Side-chain replacements in a minibinder against 3-dehydroquinate dehydratase

The target is 3-dehydroquinate dehydratase: MNRVAVIHGPNLNLLGRREPEVYGTKSLENINKEIEKRANNLKIEVDIFQSNHEGEIIDFIHDNYKALSGIIINPGGLTHYSIALRDALAAVRLPVVEVHISNIHKREDFRHRSVIASVAVGQITGLGTEGYLYALEAIVNIIKKGSY

The starting binder is: GLKITINEEDVKLDDDGNLIKIRIRITDDDFDDDDFDDDGRVVTLLFKREFFEYFVKIIIEYIEKLLQ

The two are predicted to dock like this:
Amino acid sequence: MNRVAVIHGPNLNLLGRREPEVYGTKSLENINKEIEKRANNLKIEVDIFQSNHEGEIIDFIHDNYKALSGIIINPGGLTHYSIALRDALAAVRLPVVEVHISNIHKREDFRHRSVIASVAVGQITGLGTEGYLYALEAIVNIIKKGSY
Amino acid sequence: GLKITINEEDVKLDDDGNLIKIRIRITDDDFDDDDFDDDGRVVTLLFKREFFEYFVKIIIEYIEKLLQ
């Protein structure tokens, strides 16, 4: 059975509490339950991980990549500057789908660039929390067809 | 009513033709109060061309959901 990591970066533990006009009202726990339900329907396993610490995210990737078929990641603010995270994702040579709840391309200029996008197979922005579910559908199809 | 717009400038290829960017604008002509940025009304997908069918499917499913 294929196994996909779903990684939530810094500050995503506060979903549902702050900036509901930007991120909506669903908590991270609610989003993760929806992810697990969709993964079960898609017949895949998911490892869900959240950290506010760059190094913990990198260590998670290093510790688990041999058992993974793909990675879905919302890197939070790390998106815009973390070469270390970018390199960790590139090194494991798995399909990576990058997700953002808001449309980062419509915000401050410093949010427009993603250093993750160049090592990802795709980036999904502005679909709210459902973006994670669509990312699961896409990555499962990429894994199943072996087209990556 | 709900207006879904993809203009010519909203679909781009990189110089190599390998990376596709699609921007979908969603507006509601009703008095939707937009006192924060309009991130929730603009969807952007950026993806490698070889995975086109999997990411376009996201667009179709999202639009179908909006029309329910």
């Amino acid at each position: 059975m294929n196994r996909v990591a779903v990684i939530h970066g810094p500050n995503l533990n506060l979903l549902g509490r702050r900036e509901p006009e930007v991120y909506g009202t669903k908590s991270l726990e609610n989003i993760n339950k929806e992810i697990e339900k969709r993964a079960n329907n898609l017949k895949i396993e998911v490892d869900i991980f959240q950290s506010n610490h760059e190094g913990e995210i990198i260590d998670f990737i290093h510790d688990n990549y041999k058992a993974l078929s793909g990675i879905i990641i919302n890197p939070g603010g790390l998106t815009h500057y973390s070469i270390a995270l970018r390199d960790a994702l590139a090194a494991v040579r798995l399909p990576v789908v990058e997700v953002h709840i808001s449309n980062i391309h419509k915000r401050e200029d410093f949010r427009h660039r993603s250093v993750i996008a160049s090592v990802a197979v795709g980036q999904i922005t502005g679909l709210g929390t459902e973006g994670y579910l669509y990312a699961l559908e896409a990555i499962v199809n990429i894994i199943k067809k072996g087209s990556y | 009513g709900l207006k879904i717009t993809i203009n010519e400038e909203d679909v781009k290829l990189d110089d190599d033709g390998n990376l596709i960017k699609i921007r979908i604008r969603i507006t509601d002509d009703d008095f939707d109060d937009d006192d924060f940025d309009d991130d929730g009304r603009v969807v952007t997908l950026l993806f490698k061309r070889e995975f086109f069918e999997y990411f376009v499917k996201i667009i179709i499913e999202y639009i179908e959901k909006l029309l329910q």

All structures and outcomes here are predictions from a model, and none has been checked by experiment.

Round 1 makes the replacements V42D and V43S in the starting binder. Predicted affinity falls sharply, and the starting design remains the parent. Both valines sit on the binder's strand 4, where V42 lies against target K106 and forms a backbone hydrogen bond to target N103, while V43 rests on target L127. The variant has no reliable placement. Aspartate and serine probably give up both nonpolar contact and valine's preference for a strand.

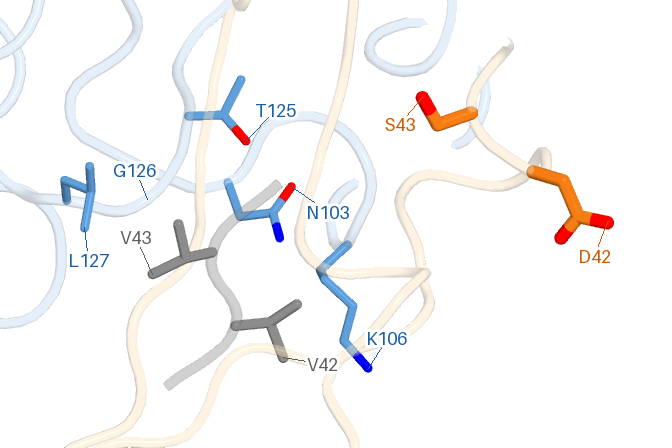
V42D and V43S are laid onto the parent's pose near target N103, K106 and L127, with old side chains gray, new ones orange and target residues blue. These views use one predicted model apiece and draw its polar contacts as dashes; only those that persist from model to model count as bonds in the text.

Round 2 tries L19W and E61S, and the pair comes out ahead in the prediction. On strand 3, L19 has no lasting contact, whereas the larger tryptophan reaches target V121. On the binder's helix, E61 sits near the like charge of target E137; serine removes that charge and grazes target Y134. Added packing, reduced repulsion or both could explain the gain. Both replacements pass into the new parent.

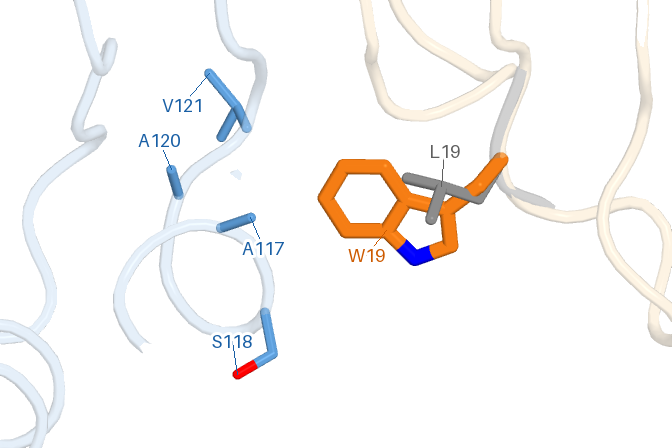
L19W is shown beside target A117, S118, A120 and V121.

Round 3 combines L46Y with K48I. The variant is much less likely to bind, by the model, and is dropped. In the parent, these strand 4 residues pair backbone to backbone with the target, L46 with Q123 and K48 with V121. Other side chains could in principle keep those bonds, yet the model cannot place the variant with confidence. One or both new shapes may fit poorly beside the paired strands.

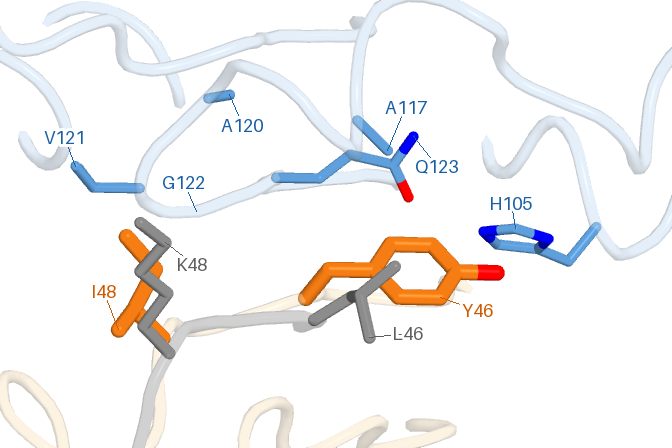
L46Y and K48I are overlaid on the parent's pose near target A117, V121 and Q123.

Round 4 introduces W19I and S61I, which are predicted to be very damaging, so the parent stays. I19 loses the tryptophan's contact with target V121, and I61 only brushes target Y134, as serine does. Elsewhere, binder L46 gains contact with target Q123 and binder F55 loses target I142. The shorter reach at position 19 is a plausible cause, though its effect cannot be separated from that of S61I.

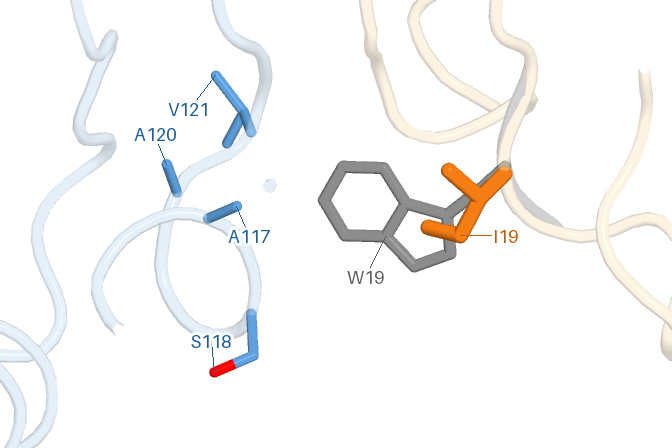
W19I is shown with target A117, S118, A120 and V121.

In round 5, F47I and F51Y come out behind in the prediction and are not kept. Position 47 on strand 4 skims target V121 and G122 with either side chain. In the following loop, F51 nestles among target V121, I142, S147 and Y148, and tyrosine keeps all but S147. Binder W19 also loses target V121, and binder I58 loses target I124, suggesting that the pair loosens packing beyond its own positions.

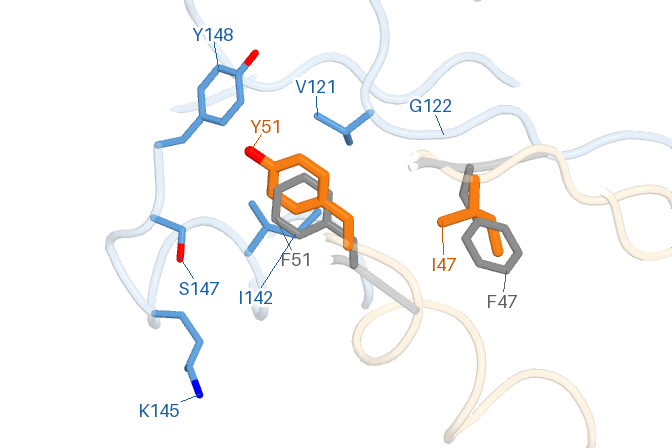
F47I and F51Y appear with target V121, G122, I142, S147 and Y148.

Round 6 pairs W19I with F51V. Predicted affinity falls steeply, leaving the parent in place. Its W19 and F51 both touch target V121, and F51 also reaches target I142, S147 and Y148. No dependable bound arrangement emerges for the variant, perhaps because the smaller branched side chains cannot cover the surface that the rings do.

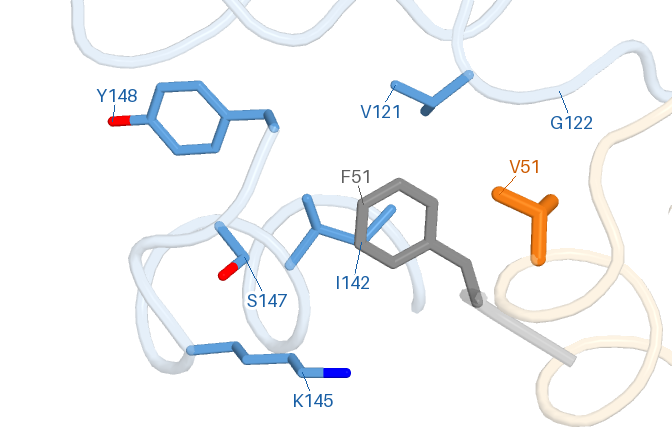
F51V is laid onto the parent's pose among target V121, I142, S147 and Y148.

Round 7 brings in T44L and F47W. The variant comes out far behind in the prediction and is set aside. The parent's T44, on strand 4, lies against target H105, hydrogen bonds to target N103 and pairs its backbone with target T125. Leucine lacks the hydroxyl that suits this polar spot, and tryptophan adds bulk where F47 has only marginal contact. Either might explain why the model finds no convincing complex.

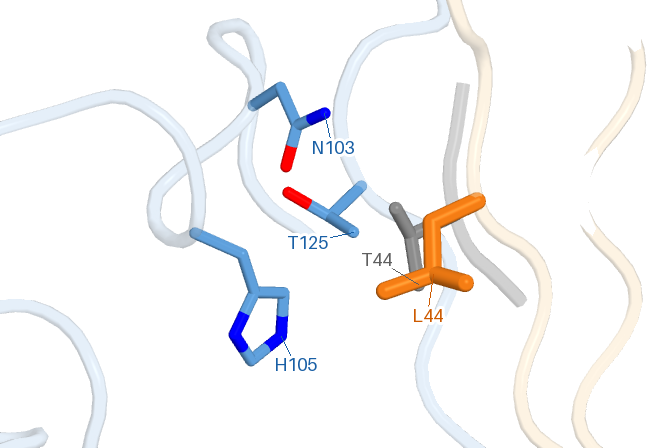
T44L is shown next to target N103, H105 and T125.

Round 8 tests L46F and K65R, which are predicted to be tolerated, with no clear gain. F46 preserves the backbone bond to target Q123 and adds contact with target A117. On the helix, R65 keeps the lysine's packing and salt bridge with target E130, as expected of another long, positive side chain. The parent is retained.

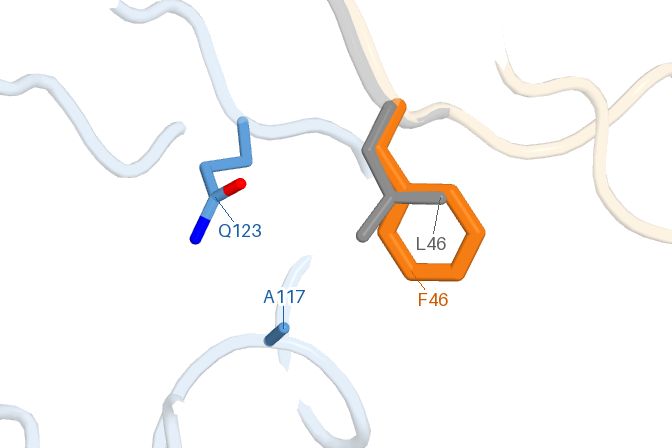
L46F is shown with target A117 and Q123.

With F36V and I58V in round 9, predicted affinity falls, and neither is carried forward. Loop position 36 has no persistent target contact before or after. On the helix, V58 still meets target I124 and Y134, but binder L45 loses its contact with target I124. Removing a methyl group may slacken this nonpolar cluster, although an effect of F36V on the binder's fold is also possible.

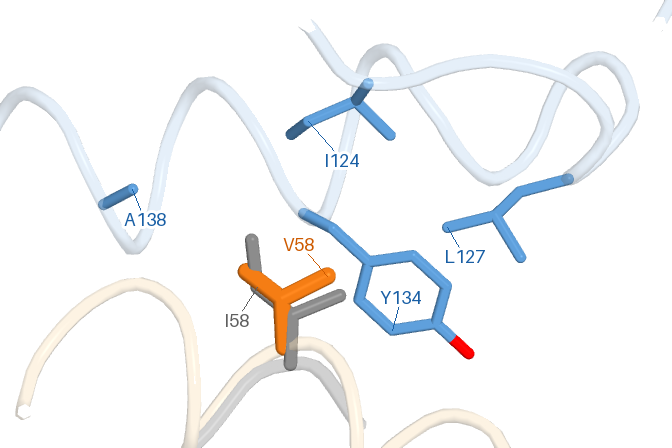
I58V appears among target I124, L127, Y134 and A138.

Round 10 makes T44Y and K48W. By the model, this variant is far less likely to bind, and the parent stands. T44 and K48 lie toward opposite ends of the strand pairing, at target T125 and V121 respectively. Large rings could crowd that pairing, but the variant's placement is too uncertain to show any new contacts.

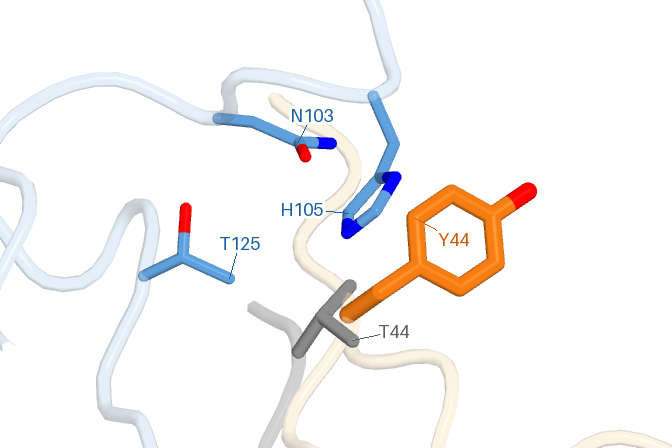
T44Y is shown beside target N103, H105 and T125.

Round 11 tries L45F and Y62L, and the result is about level with the parent in the prediction. F45 on strand 4 still covers target I124, and L62 on the helix still meets target L127 and Y134. Other contacts shift: binder W19 moves from target V121 to S118, binder L46 and I58 gain target Q123 and E137 respectively, and backbone hydrogen bonds from binder G40 to target K106 and binder T44 to target T125 are lost, though the strands stay paired. These changes may offset one another. The parent is kept.

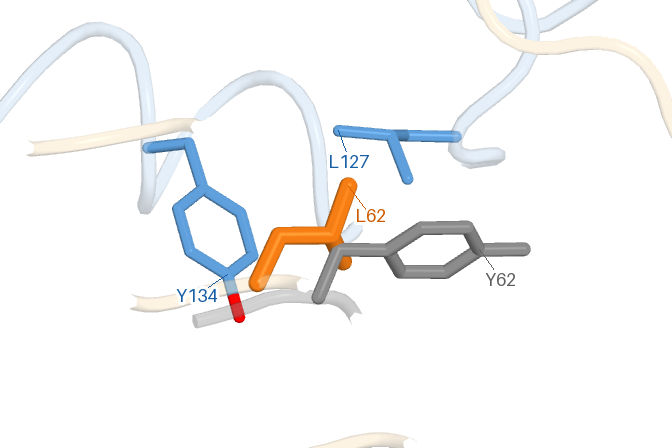
Y62L is shown with target L127 and Y134.

Round 12 combines Y54A and I58L on the helix. The pair is predicted to be severely damaging and is discarded. Y54 lies across target N141, I142 and K145, whereas alanine scarcely reaches target A138, N141 and I142. L58 retains target I124 and Y134, while binder G40 loses its bond to target K106. The missing ring is the most visible explanation, though leucine's different shape may contribute.

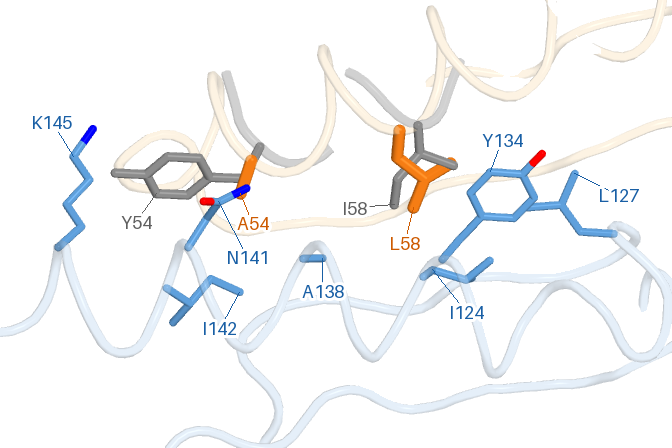
Y54A and I58L appear with target I124, Y134, N141, I142 and K145.

In round 13, K48L and K65M make predicted affinity fall a long way, so the parent continues. Its K48 rests against target V121, and its K65 forms a salt bridge with target E130. The variant gives up both positive charges and has no trustworthy pose. Methionine cannot form the salt bridge, which may matter, but the change at position 48 could equally be responsible.

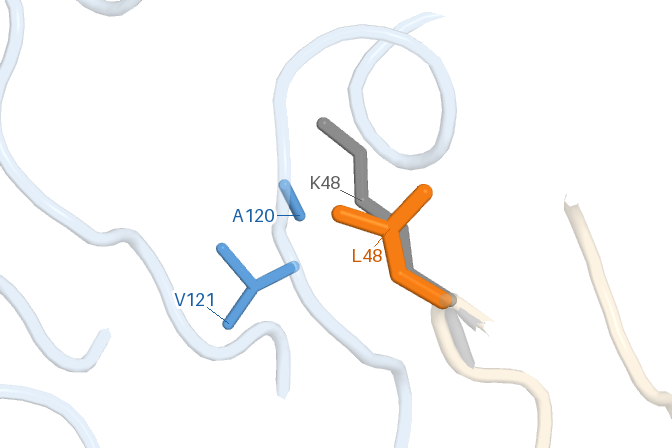
K48L is shown near target A120 and V121.

Round 14 introduces Y54L and F55Y. The variant lands well behind the parent in the prediction, by a large margin, and is dropped. F55 on the helix occupies a largely nonpolar patch formed by target V121, G122, I124, A138 and I142. Tyrosine may bury an unpaired hydroxyl there, while leucine at 54 probably covers less of the target's helix. The model settles on no clear pose that could distinguish these explanations.

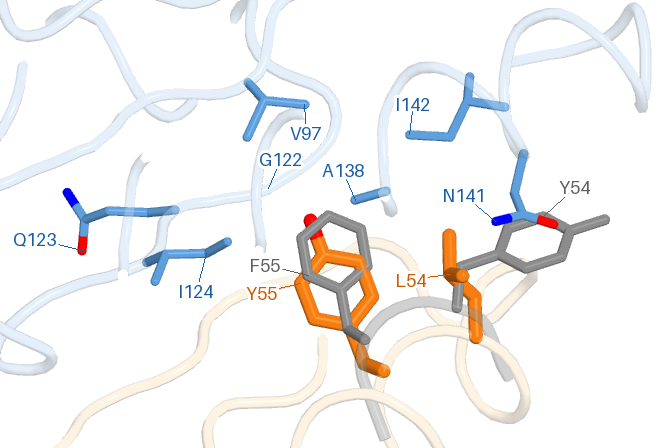
Y54L and F55Y are shown among target V97, G122, I124, A138, N141 and I142.

Round 15 tests D37E and R41Q, which are predicted to be advantageous. Loop position 37 makes no sustained target contact with either side chain. On strand 4, R41 only grazes target G126, whereas glutamine hydrogen bonds to its backbone. A neutral amide suits an exposed peptide group, so this bond is the likelier source of the gain, although the replacements are not tested apart. The variant becomes the parent.

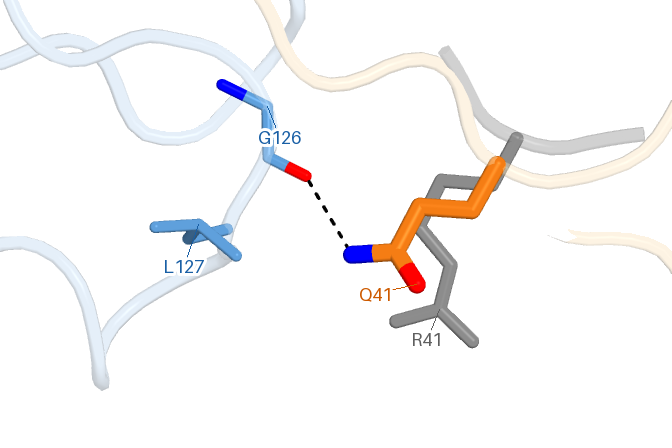
R41Q is shown beside target G126 and L127.

Round 16 makes N7R and D38E, and predicted affinity is essentially unchanged. Both positions lie in binder loops and lack stable target contacts before and after, which is consistent with the outcome. Neither replacement is adopted.

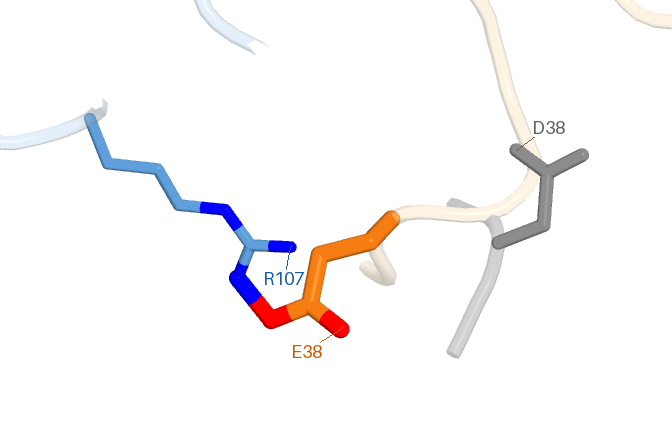
D38E is shown with target R107.

Round 17 pairs K48R with I58V. The variant is less likely to bind, by the model, and the parent holds. R48 keeps the backbone bond and packing with target V121, and V58 still touches target I124 and Y134, so the contacts do not explain the decline. I58V also appears in round 9, which casts suspicion on the smaller side chain without isolating it.

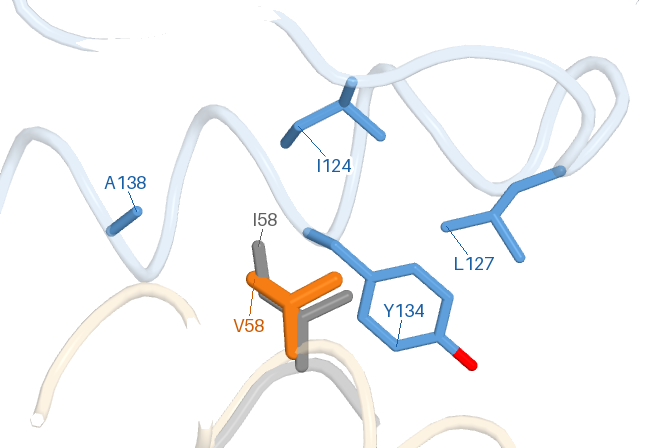
I58V is shown near target I124, L127, Y134 and A138.

The best design overall carries L19W, D37E, R41Q and E61S. It comes out far ahead of the start in the prediction, with a confidently modelled interface. Its sequence is: GLKITINEEDVKLDDDGNWIKIRIRITDDDFDDDDFEDDGQVVTLLFKREFFEYFVKIIISYIEKLLQ

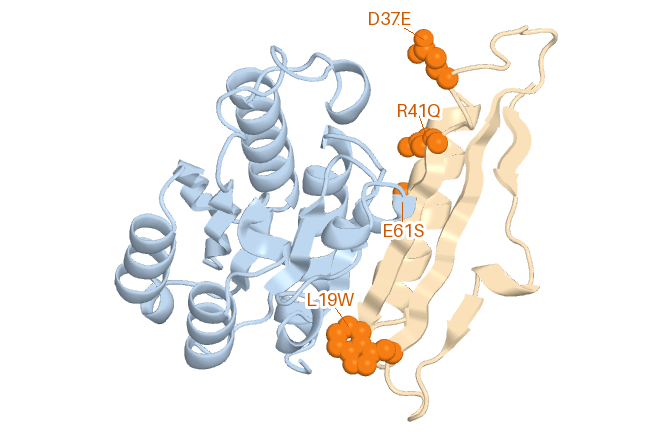
The whole final complex is shown with the target pale blue, the binder pale orange and the side chains that differ from the start as orange spheres.

The predictions favor a binder that pairs a strand with the target and lays a helix over the neighboring nonpolar surface. Binder T44, L46 and K48 make the backbone bonds to target T125, Q123 and V121. Along this strand, the favored pattern is glutamine at 41 for the backbone of target G126, valines at 42 and 43, small polar threonine at 44, leucine or phenylalanine at 45 and 46, and lysine at 48.

Around the strand, the model prefers aromatic side chains: W19 and F51 against target V121, Y54 along the target's helix, and F55 on the patch around target I124 and A138. The rest of the binder's helix does best with isoleucine at 58, small neutral serine at 61, tyrosine or leucine at 62, and lysine or arginine at 65 opposite target E130.

The predictions argue against polar residues at binder positions 42 and 43, bulk at 44, hydrophobic replacements at 48, smaller side chains at 19, 51, 54 or 58, added hydroxyls at 51 or 55, and a negative charge near target E137. Because every replacement is made alongside another, each of these single-position preferences remains an inference.